# Fitting an antibody to a charged face of dihydrofolate reductase

A surface crowded with charges is awkward to bind. Its lysines, arginines, glutamates and aspartates are comfortable in water, and a binder that covers them must replace the interactions they lose. The site on this target, dihydrofolate reductase from Lachnospiraceae, mixes both signs of charge with a few nonpolar side chains, mostly on helices and loops.

The target sequence is: MNLIALVDKKWGIANKGRELVDIPEDKKLFREETYGKVVIMGRKTLEALPNQSALVGRKNIVLTRNKDYEAKDVCLCHSVEDVLEKVKNVDSKDVYVIGGGQIYKEFLPYCDTAHITKVDYSYEADTYISDFDKLKDWRITGQSDEHTYFDICYEFVRYERKGKADEMPE

The starting binder, an antibody Fv, is: VH: EVKLEESGGGLVQPGGSMKLSCVASGFDFDYLIINWVRQSPEKGLEWVAEIASDDDDEVTYYAESVKGRFTISSDKSKRSVYLQMNNLRAEDTGIYFCSLKEAVYLYWGQGTLVTVSS VL: QAVVTQESALTTSPGETVTLTCRSSTGAVTEAKLPNWVQEKPDHLFTGLIGGARFRLPGVPARFSGSLIGDKAALTITGAQTDDEAIYFCALRYSDRWVFGGGTKLTVL

Computed backbone of the complex, before any changes:
Amino acid sequence: MNLIALVDKKWGIANKGRELVDIPEDKKLFREETYGKVVIMGRKTLEALPNQSALVGRKNIVLTRNKDYEAKDVCLCHSVEDVLEKVKNVDSKDVYVIGGGQIYKEFLPYCDTAHITKVDYSYEADTYISDFDKLKDWRITGQSDEHTYFDICYEFVRYERKGKADEMPE
Amino acid sequence: EVKLEESGGGLVQPGGSMKLSCVASGFDFDYLIINWVRQSPEKGLEWVAEIASDDDDEVTYYAESVKGRFTISSDKSKRSVYLQMNNLRAEDTGIYFCSLKEAVYLYWGQGTLVTVSS
Amino acid sequence: QAVVTQESALTTSPGETVTLTCRSSTGAVTEAKLPNWVQEKPDHLFTGLIGGARFRLPGVPARFSGSLIGDKAALTITGAQTDDEAIYFCALRYSDRWVFGGGTKLTVL
């Protein structure tokens, strides 16, 4: 599976249910990466989307422990187990975990690729993901040049899980 | 490091009540999935109840054998999960374990003995 | 009602490879059933070994591995040691509940 997130210097992703910063080019990349794919999110992430509505052009899987929850145009799941069953026949490269913090934590073991937008600033945050620079079984496999949006510096970084790729001829 | 400590077990008469506690540390307590599992010679390991909670939602599940008699609850301020056991029966005798699901992993406490006997 | 079935007992020797299996009465064991392997030693000391079919818990020796083989979950001990003599339980998730197998008593002679 793929993980996709925007993080600050401290690997923060949100504060009080809101994203830390809105960068138009990051939103464009997010759409381009996930369009036509399966996306996995928590209930709070769905409710933070524009109009609290499912992402157009994607199969939206929403994980909530609330069995009475209702939402339009989503596949509701009530456990990690339910989600794994729903995606068992989907190619791993076509599945994206998009948040929030608990969803990233639950699905990180099943991820082999992470698409991280790294913002060069420290915001007030109450939700974090693992620092991929400190995860021993992950390595950087792609990194963009520095980008700017007004006074905000950021870059796109791809991480991949180490495995038999370290046995490749180089 | 994840640590789980059960307490509150002991001897109780049939029809009596008992409350078990599980104090948990070493993980983010805002999001927890904790199970009670009991072990007896007759039934081996038997799942009893689960509580899964986050900031806004809490759900509980119960084994059919304990529905209506047992209640699982949590107190995030005390980092604790409880099992209130009412109308106890002899078949409820066993060692009760608190088990934490952290991502794909299950962590186990030391267990607390409950004996239902007259 | 779902039943989880394990071998009741297996015997191996130090240095040998042994595989324990876990079967569901409802069909094939998939990752969605979250197969978990737990070791019991005296006196009722429970240690998680494998979660999510294949993920070894931190601190668990590398000789323990989990997999799906055919329609079953499997725990493989590569190079068994005398202190691996224990009871091994499989747990499977069925929607809103866990079901445990009867356990496999592993003897290492």

Binder residues carry H: for the heavy chain or L: for the light chain, and target residues have no prefix. Numbering is sequential along each chain and follows no antibody scheme. Each mutant is made from the incumbent, the best design so far, and compared with it. Every structure and every effect on binding here is computed, not measured.

## 1. H:Tyr31→Asp and L:Phe55→Met

Q: Is the antibody predicted to bind better with H:Tyr31→Asp and L:Phe55→Met?

A: No, worse. The changes remove aromatic rings from CDR-H1 and CDR-L2. Neither the starting design nor the mutant can be placed reliably on the target, so no contact explains the loss. The starting design remains the incumbent.

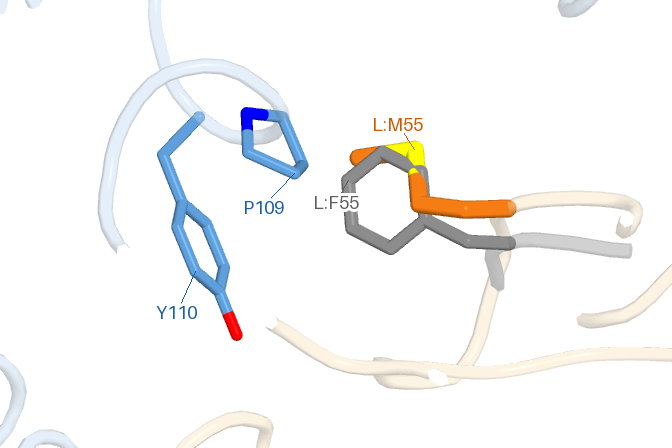
L:Phe55→Met is shown with Pro109 and Tyr110, with the old side chain gray, the new one orange and target residues blue. Throughout, dashed lines are the polar contacts of just the one model drawn; some don't hold up in repeat predictions, and the text doesn't count them.

## 2. H:Tyr31→Glu

Q: Rate H:Tyr31→Glu for predicted binding: helps, hurts, or neutral?

A: Hurts. The binding geometry is uncertain before and after. Both acids tried at this CDR-H1 position appear in losing mutants, which suggests that a ring suits it better than a carboxylate.

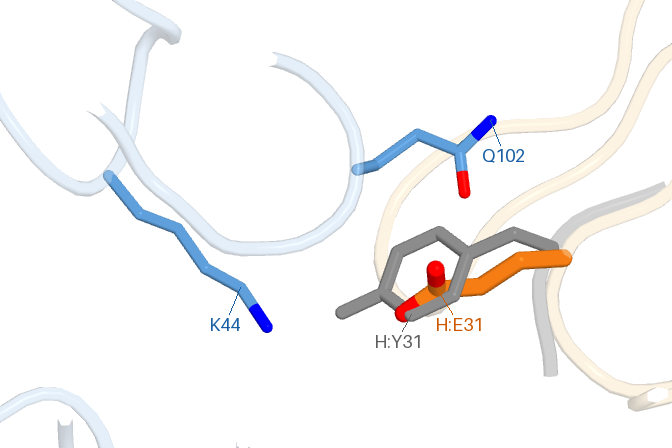
H:Tyr31→Glu is shown with the target's Lys44 and Gln102.

## 3. H:Asp56→Gln and L:Arg54→Ile

Q: Suppose someone swaps in H:Asp56→Gln and L:Arg54→Ile. Is that an upgrade for modelled binding?

A: No, a downgrade. CDR-H2 loses a negative charge and CDR-L2 a positive one. The complex remains ill defined, and the two effects cannot be separated.

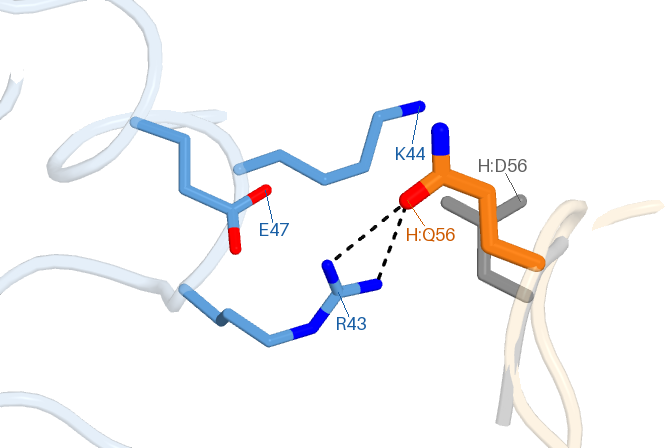
H:Asp56→Gln is shown with the target's Arg43, Lys44 and Glu47.

## 4. H:Asp56→His and L:Ala32→Leu

Q: How do H:Asp56→His and L:Ala32→Leu affect the computed favourability of binding?

A: It goes down. An imidazole replaces the CDR-H2 acid, and a methyl group in CDR-L1 grows into a branched hydrocarbon. With no dependable placement, the cause stays open.

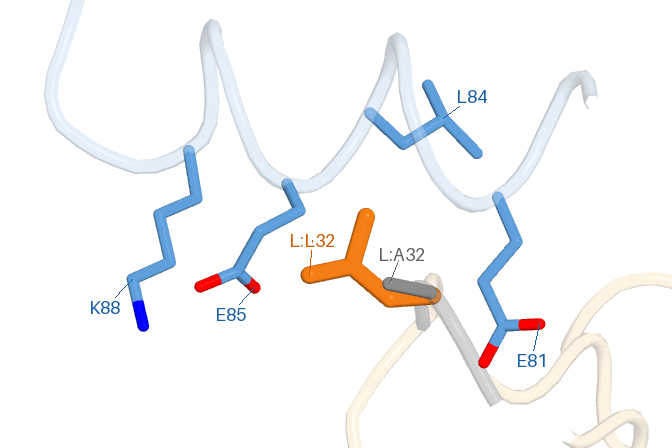
L:Ala32→Leu is shown with the target's Glu81, Leu84, Glu85 and Lys88.

## 5. H:Ala52→Ser and H:Asp57→Glu

Q: Given H:Ala52→Ser and H:Asp57→Glu, is the binder expected to hold on more firmly?

A: No, less firmly. Both CDR-H2 changes are conservative, adding a hydroxyl and lengthening an acid by one carbon. There are no trustworthy contacts to say why the pair loses.

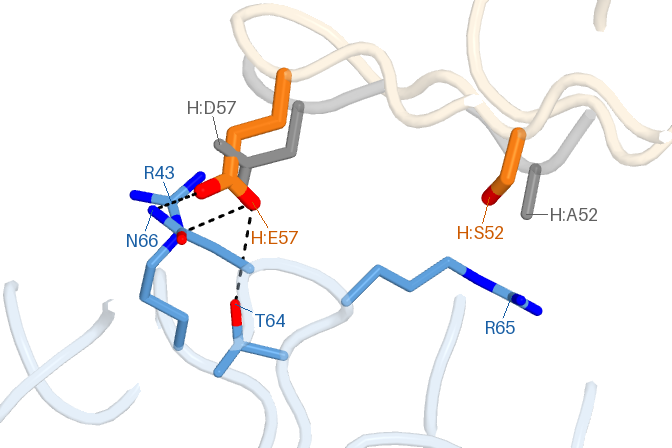
H:Asp57→Glu and H:Ala52→Ser are shown with the target's Arg43, Thr64, Arg65 and Asn66.

## 6. L:Phe55→His

Q: Is the antibody predicted to bind better with L:Phe55→His?

A: No, worse. Histidine keeps a flat ring in CDR-L2 but is smaller and more polar. Losing the phenyl surface may matter, although neither design docks clearly enough to tell.

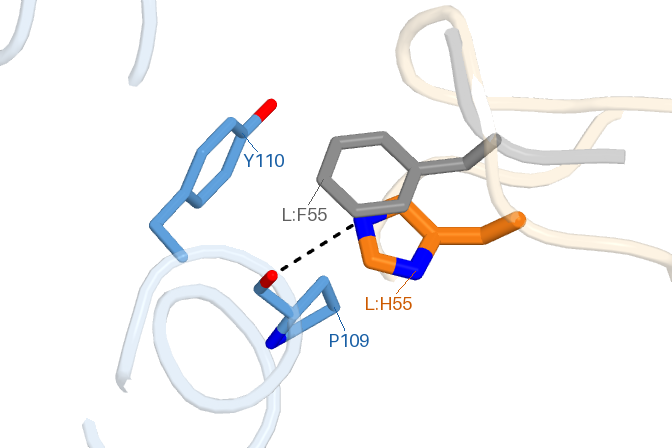
L:Phe55→His is shown with the target's Pro109 and Tyr110.

## 7. H:Asp56→Tyr

Q: Rate H:Asp56→Tyr for computed binding: helps, hurts, or neutral?

A: Hurts. Again the geometry is unresolved. Glutamine, histidine and tyrosine at this CDR-H2 position all appear in poorer mutants, so the negative charge may be useful, though only tyrosine is tested alone.

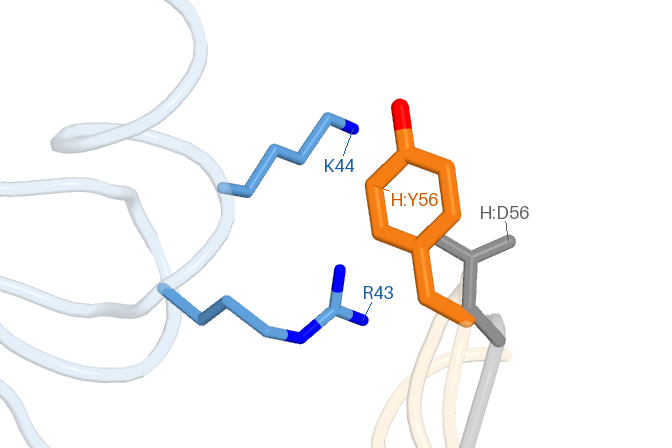
H:Asp56→Tyr is shown with the target's Arg43 and Lys44.

## 8. H:Ala103→Tyr and L:Leu34→Arg

Q: Suppose H:Ala103→Tyr and L:Leu34→Arg go in together. Is that an upgrade for predicted binding?

A: No, a downgrade. CDR-H3 gains a bulky ring and CDR-L1 a long, positive side chain. The antibody still finds no definite seat, and neither change can be blamed alone.

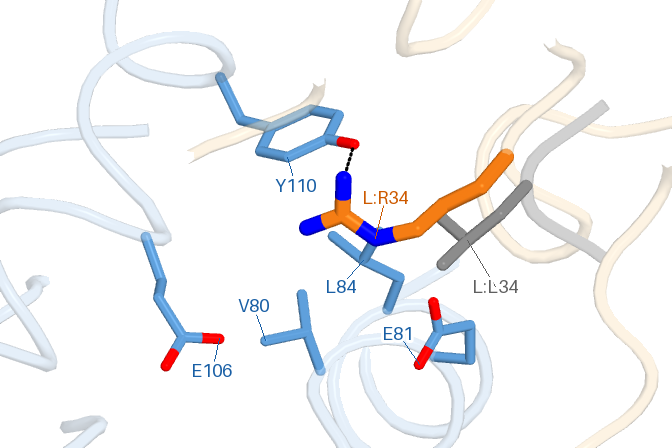
L:Leu34→Arg is shown with the target's Val80, Glu81, Leu84, Glu106 and Tyr110.

## 9. L:Leu34→Glu and L:Arg93→His

Q: How does the modelled favourability of binding respond to L:Leu34→Glu and L:Arg93→His?

A: It goes down. Adding an acid to CDR-L1 and taking an arginine from CDR-L3 both make the light chain more negative, but no reliable contacts tie that shift to the result. The incumbent is still the starting design.

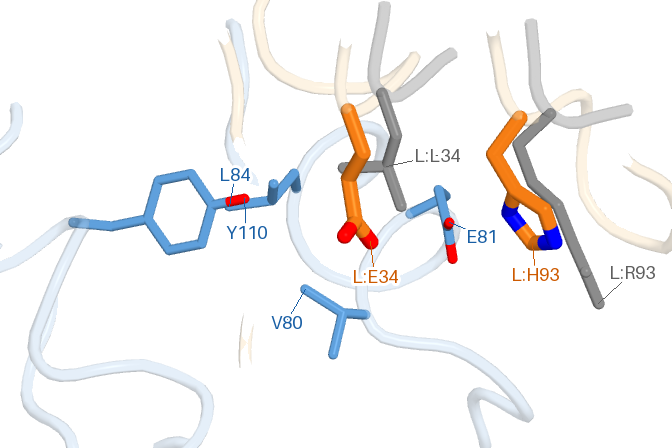
L:Leu34→Glu and L:Arg93→His are shown with the target's Val80, Glu81, Leu84 and Tyr110.

## 10. H:Lys101→Arg and L:Leu34→Ser

Q: With H:Lys101→Arg and L:Leu34→Ser, is the binder expected to grip more firmly?

A: Yes, far more firmly. A defined complex now emerges, with both new residues meeting Glu81 on a target helix. H:Arg101 in CDR-H3 forms a salt bridge to it, while L:Ser34 in CDR-L1 rests against it and makes a hydrogen bond.

A hydroxyl can replace some of the water around a covered carboxylate, which leucine cannot do. This mutant alone does not show which change matters, and both pass into the new incumbent.

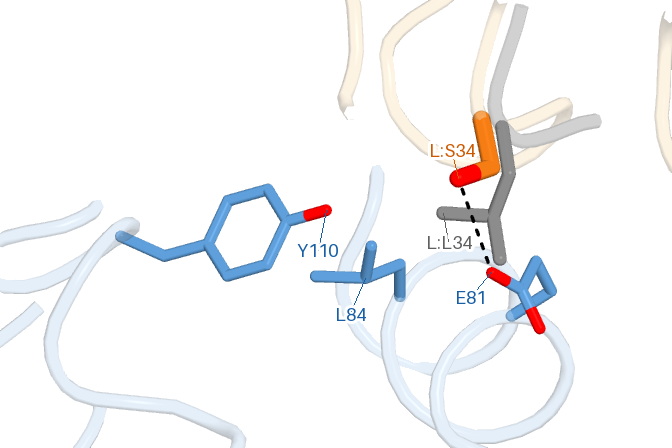
L:Leu34→Ser is shown with the target's Glu81, Leu84 and Tyr110.

## 11. H:Arg101→Lys

Q: Is the antibody predicted to bind better with the reversal H:Arg101→Lys?

A: Yes, better. Lysine forms a salt bridge with Glu81 just as arginine does, so the contacts do not explain the preference.

This mutant becomes the incumbent and differs from the start only by L:Leu34→Ser, so the serine is enough for the large gain. A small, neutral hydrogen-bond donor plausibly fits beside Glu81 where longer side chains do not. That reading agrees with the losing arginine and glutamate mutants at L:34, though each carries a second change.

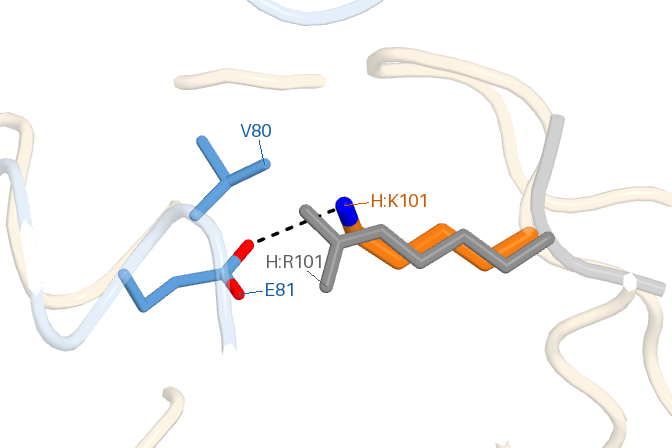
H:Arg101→Lys is shown with the target's Val80 and Glu81.

## 12. H:Ala103→Met and L:Glu31→Ile

Q: Rate H:Ala103→Met with L:Glu31→Ile for modelled binding: helps, hurts, or neutral?

A: Helps. In CDR-H3, alanine makes no lasting contact, whereas methionine reaches Lys105, Pro109 and Met168. Its flexible, nonpolar chain suits a proline ring, another methionine and the hydrocarbon stem of a lysine.

In CDR-L1, isoleucine lies against Tyr110 as the glutamate does, but brings no charge to the ring. Either change or both may supply the gain, and both join the incumbent.

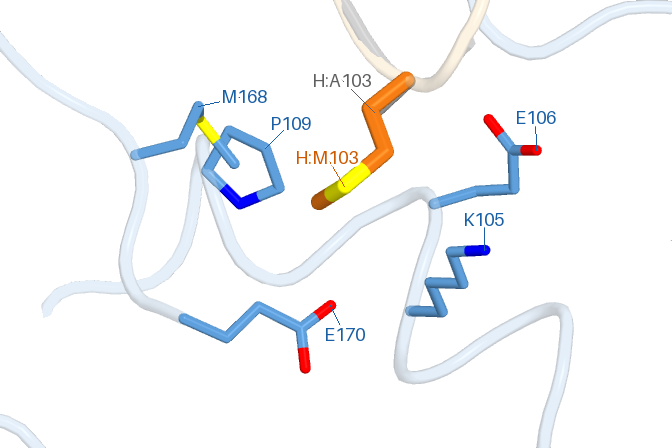
H:Ala103→Met is shown with the target's Lys105, Glu106, Pro109, Met168 and Glu170.

## 13. L:Phe55→His

Q: Suppose L:Phe55→His is made in this incumbent. Is that an upgrade for predicted binding?

A: No, more of a wash. Phenylalanine touches Pro109 and Met168. Histidine keeps the Pro109 contact and adds a hydrogen bond to that residue's backbone, but loses Met168. The trade appears to balance, and phenylalanine stays. The same change is harmful in mutant 6, so its effect depends on the surrounding design.

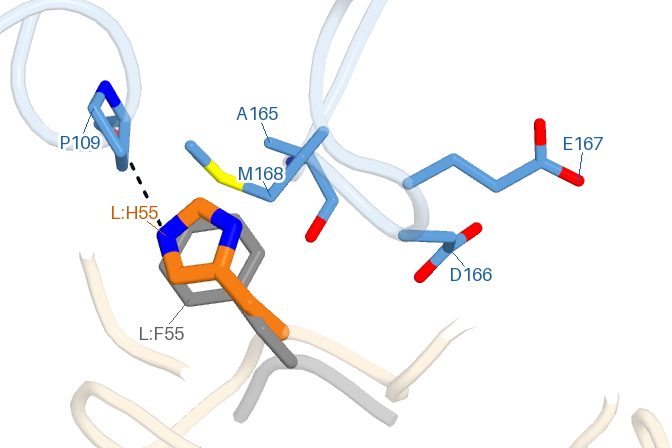
L:Phe55→His is shown with the target's Pro109, Ala165, Asp166, Glu167 and Met168.

## 14. H:Met103→Ala and L:Ser34→Leu

Q: How is the computed favourability of binding affected by H:Met103→Ala and L:Ser34→Leu?

A: It goes down steeply. The mutant gives up methionine's packing against Lys105, Pro109 and Met168 along with serine's hydrogen bond to Glu81, and the complex becomes ill defined again. Mutant 11 suggests that losing serine is a major cause, but this pair does not isolate it. The incumbent stands.

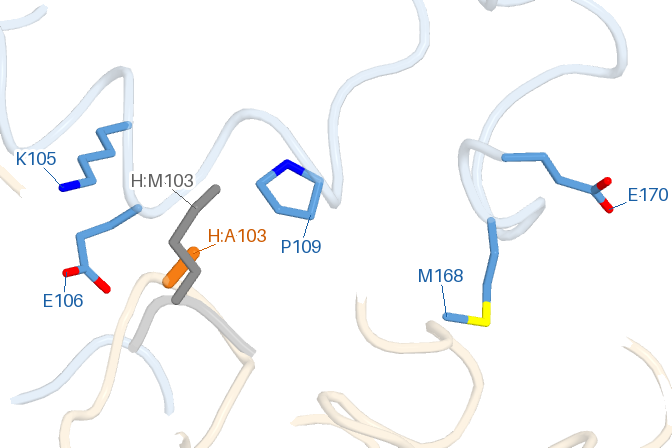
H:Met103→Ala is shown with the target's Lys105, Glu106, Pro109, Met168 and Glu170.

## 15. H:Val104→Ala

Q: With H:Val104→Ala, is the binder expected to hold the target more firmly?

A: No, less firmly. This CDR-H3 valine nestles against Pro109, Tyr110 and Met168, while alanine only grazes the latter two. L:Ile31 also loses its contact with Tyr110, which suggests that valine both fills the nonpolar patch and steadies neighbouring packing. Valine is kept.

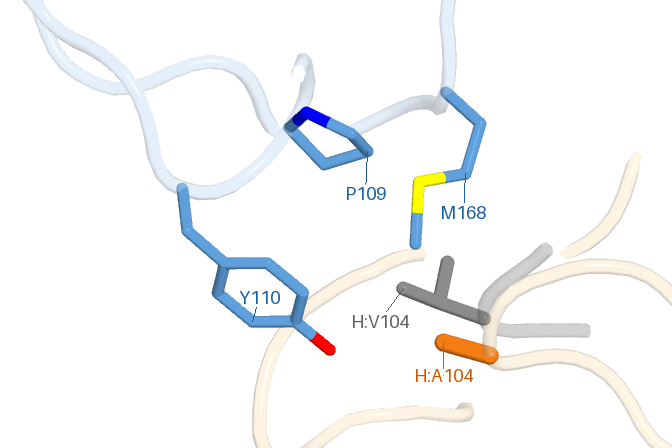
H:Val104→Ala is shown with the target's Pro109, Tyr110 and Met168.

## What this target wants from a binder

The best design overall is mutant 12, carrying L:Leu34→Ser, L:Glu31→Ile and H:Ala103→Met. It is predicted to bind far better than the start, with moderate confidence in the modelled interface.

Its sequence is: VH: EVKLEESGGGLVQPGGSMKLSCVASGFDFDYLIINWVRQSPEKGLEWVAEIASDDDDEVTYYAESVKGRFTISSDKSKRSVYLQMNNLRAEDTGIYFCSLKEMVYLYWGQGTLVTVSS VL: QAVVTQESALTTSPGETVTLTCRSSTGAVTIAKSPNWVQEKPDHLFTGLIGGARFRLPGVPARFSGSLIGDKAALTITGAQTDDEAIYFCALRYSDRWVFGGGTKLTVL

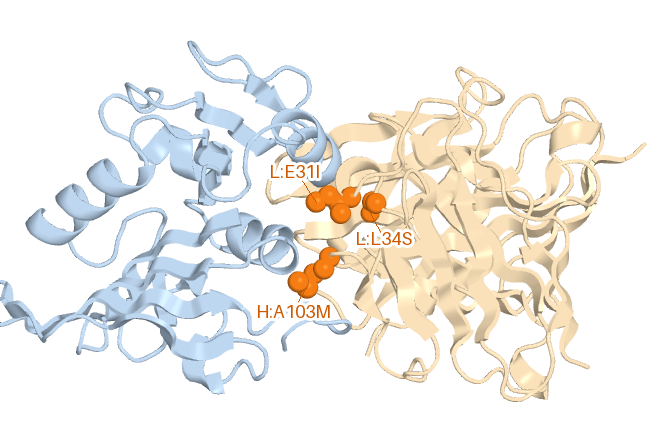
The final complex is shown with the target pale blue, the binder pale orange and the side chains that differ from the start as orange spheres.

The predictions most clearly favour a small hydrogen-bond donor at L:34, facing Glu81. A positive side chain at H:101 pairs with the same acid, and lysine is preferred to arginine.

Around Pro109, Tyr110 and Met168, they favour nonpolar side chains large enough to make contact: valine at H:104 and, as a pair, methionine at H:103 and isoleucine at L:31. In this interface, L:55 accepts phenylalanine or histidine.

Further modelled salt bridges join H:Asp55 to Lys44, H:Asp57 to Arg43, H:Glu102 to Lys105 and L:Arg56 to Asp166, though none is tested alone. L:Arg54 sits near the like-charged Arg161, but no mutant shows that removing it helps.

The predictions argue against leucine at L:34 and against trimming H:Val104. On the less certain evidence of the starting design, they also disfavour an acid at H:31 and replacing H:Asp56.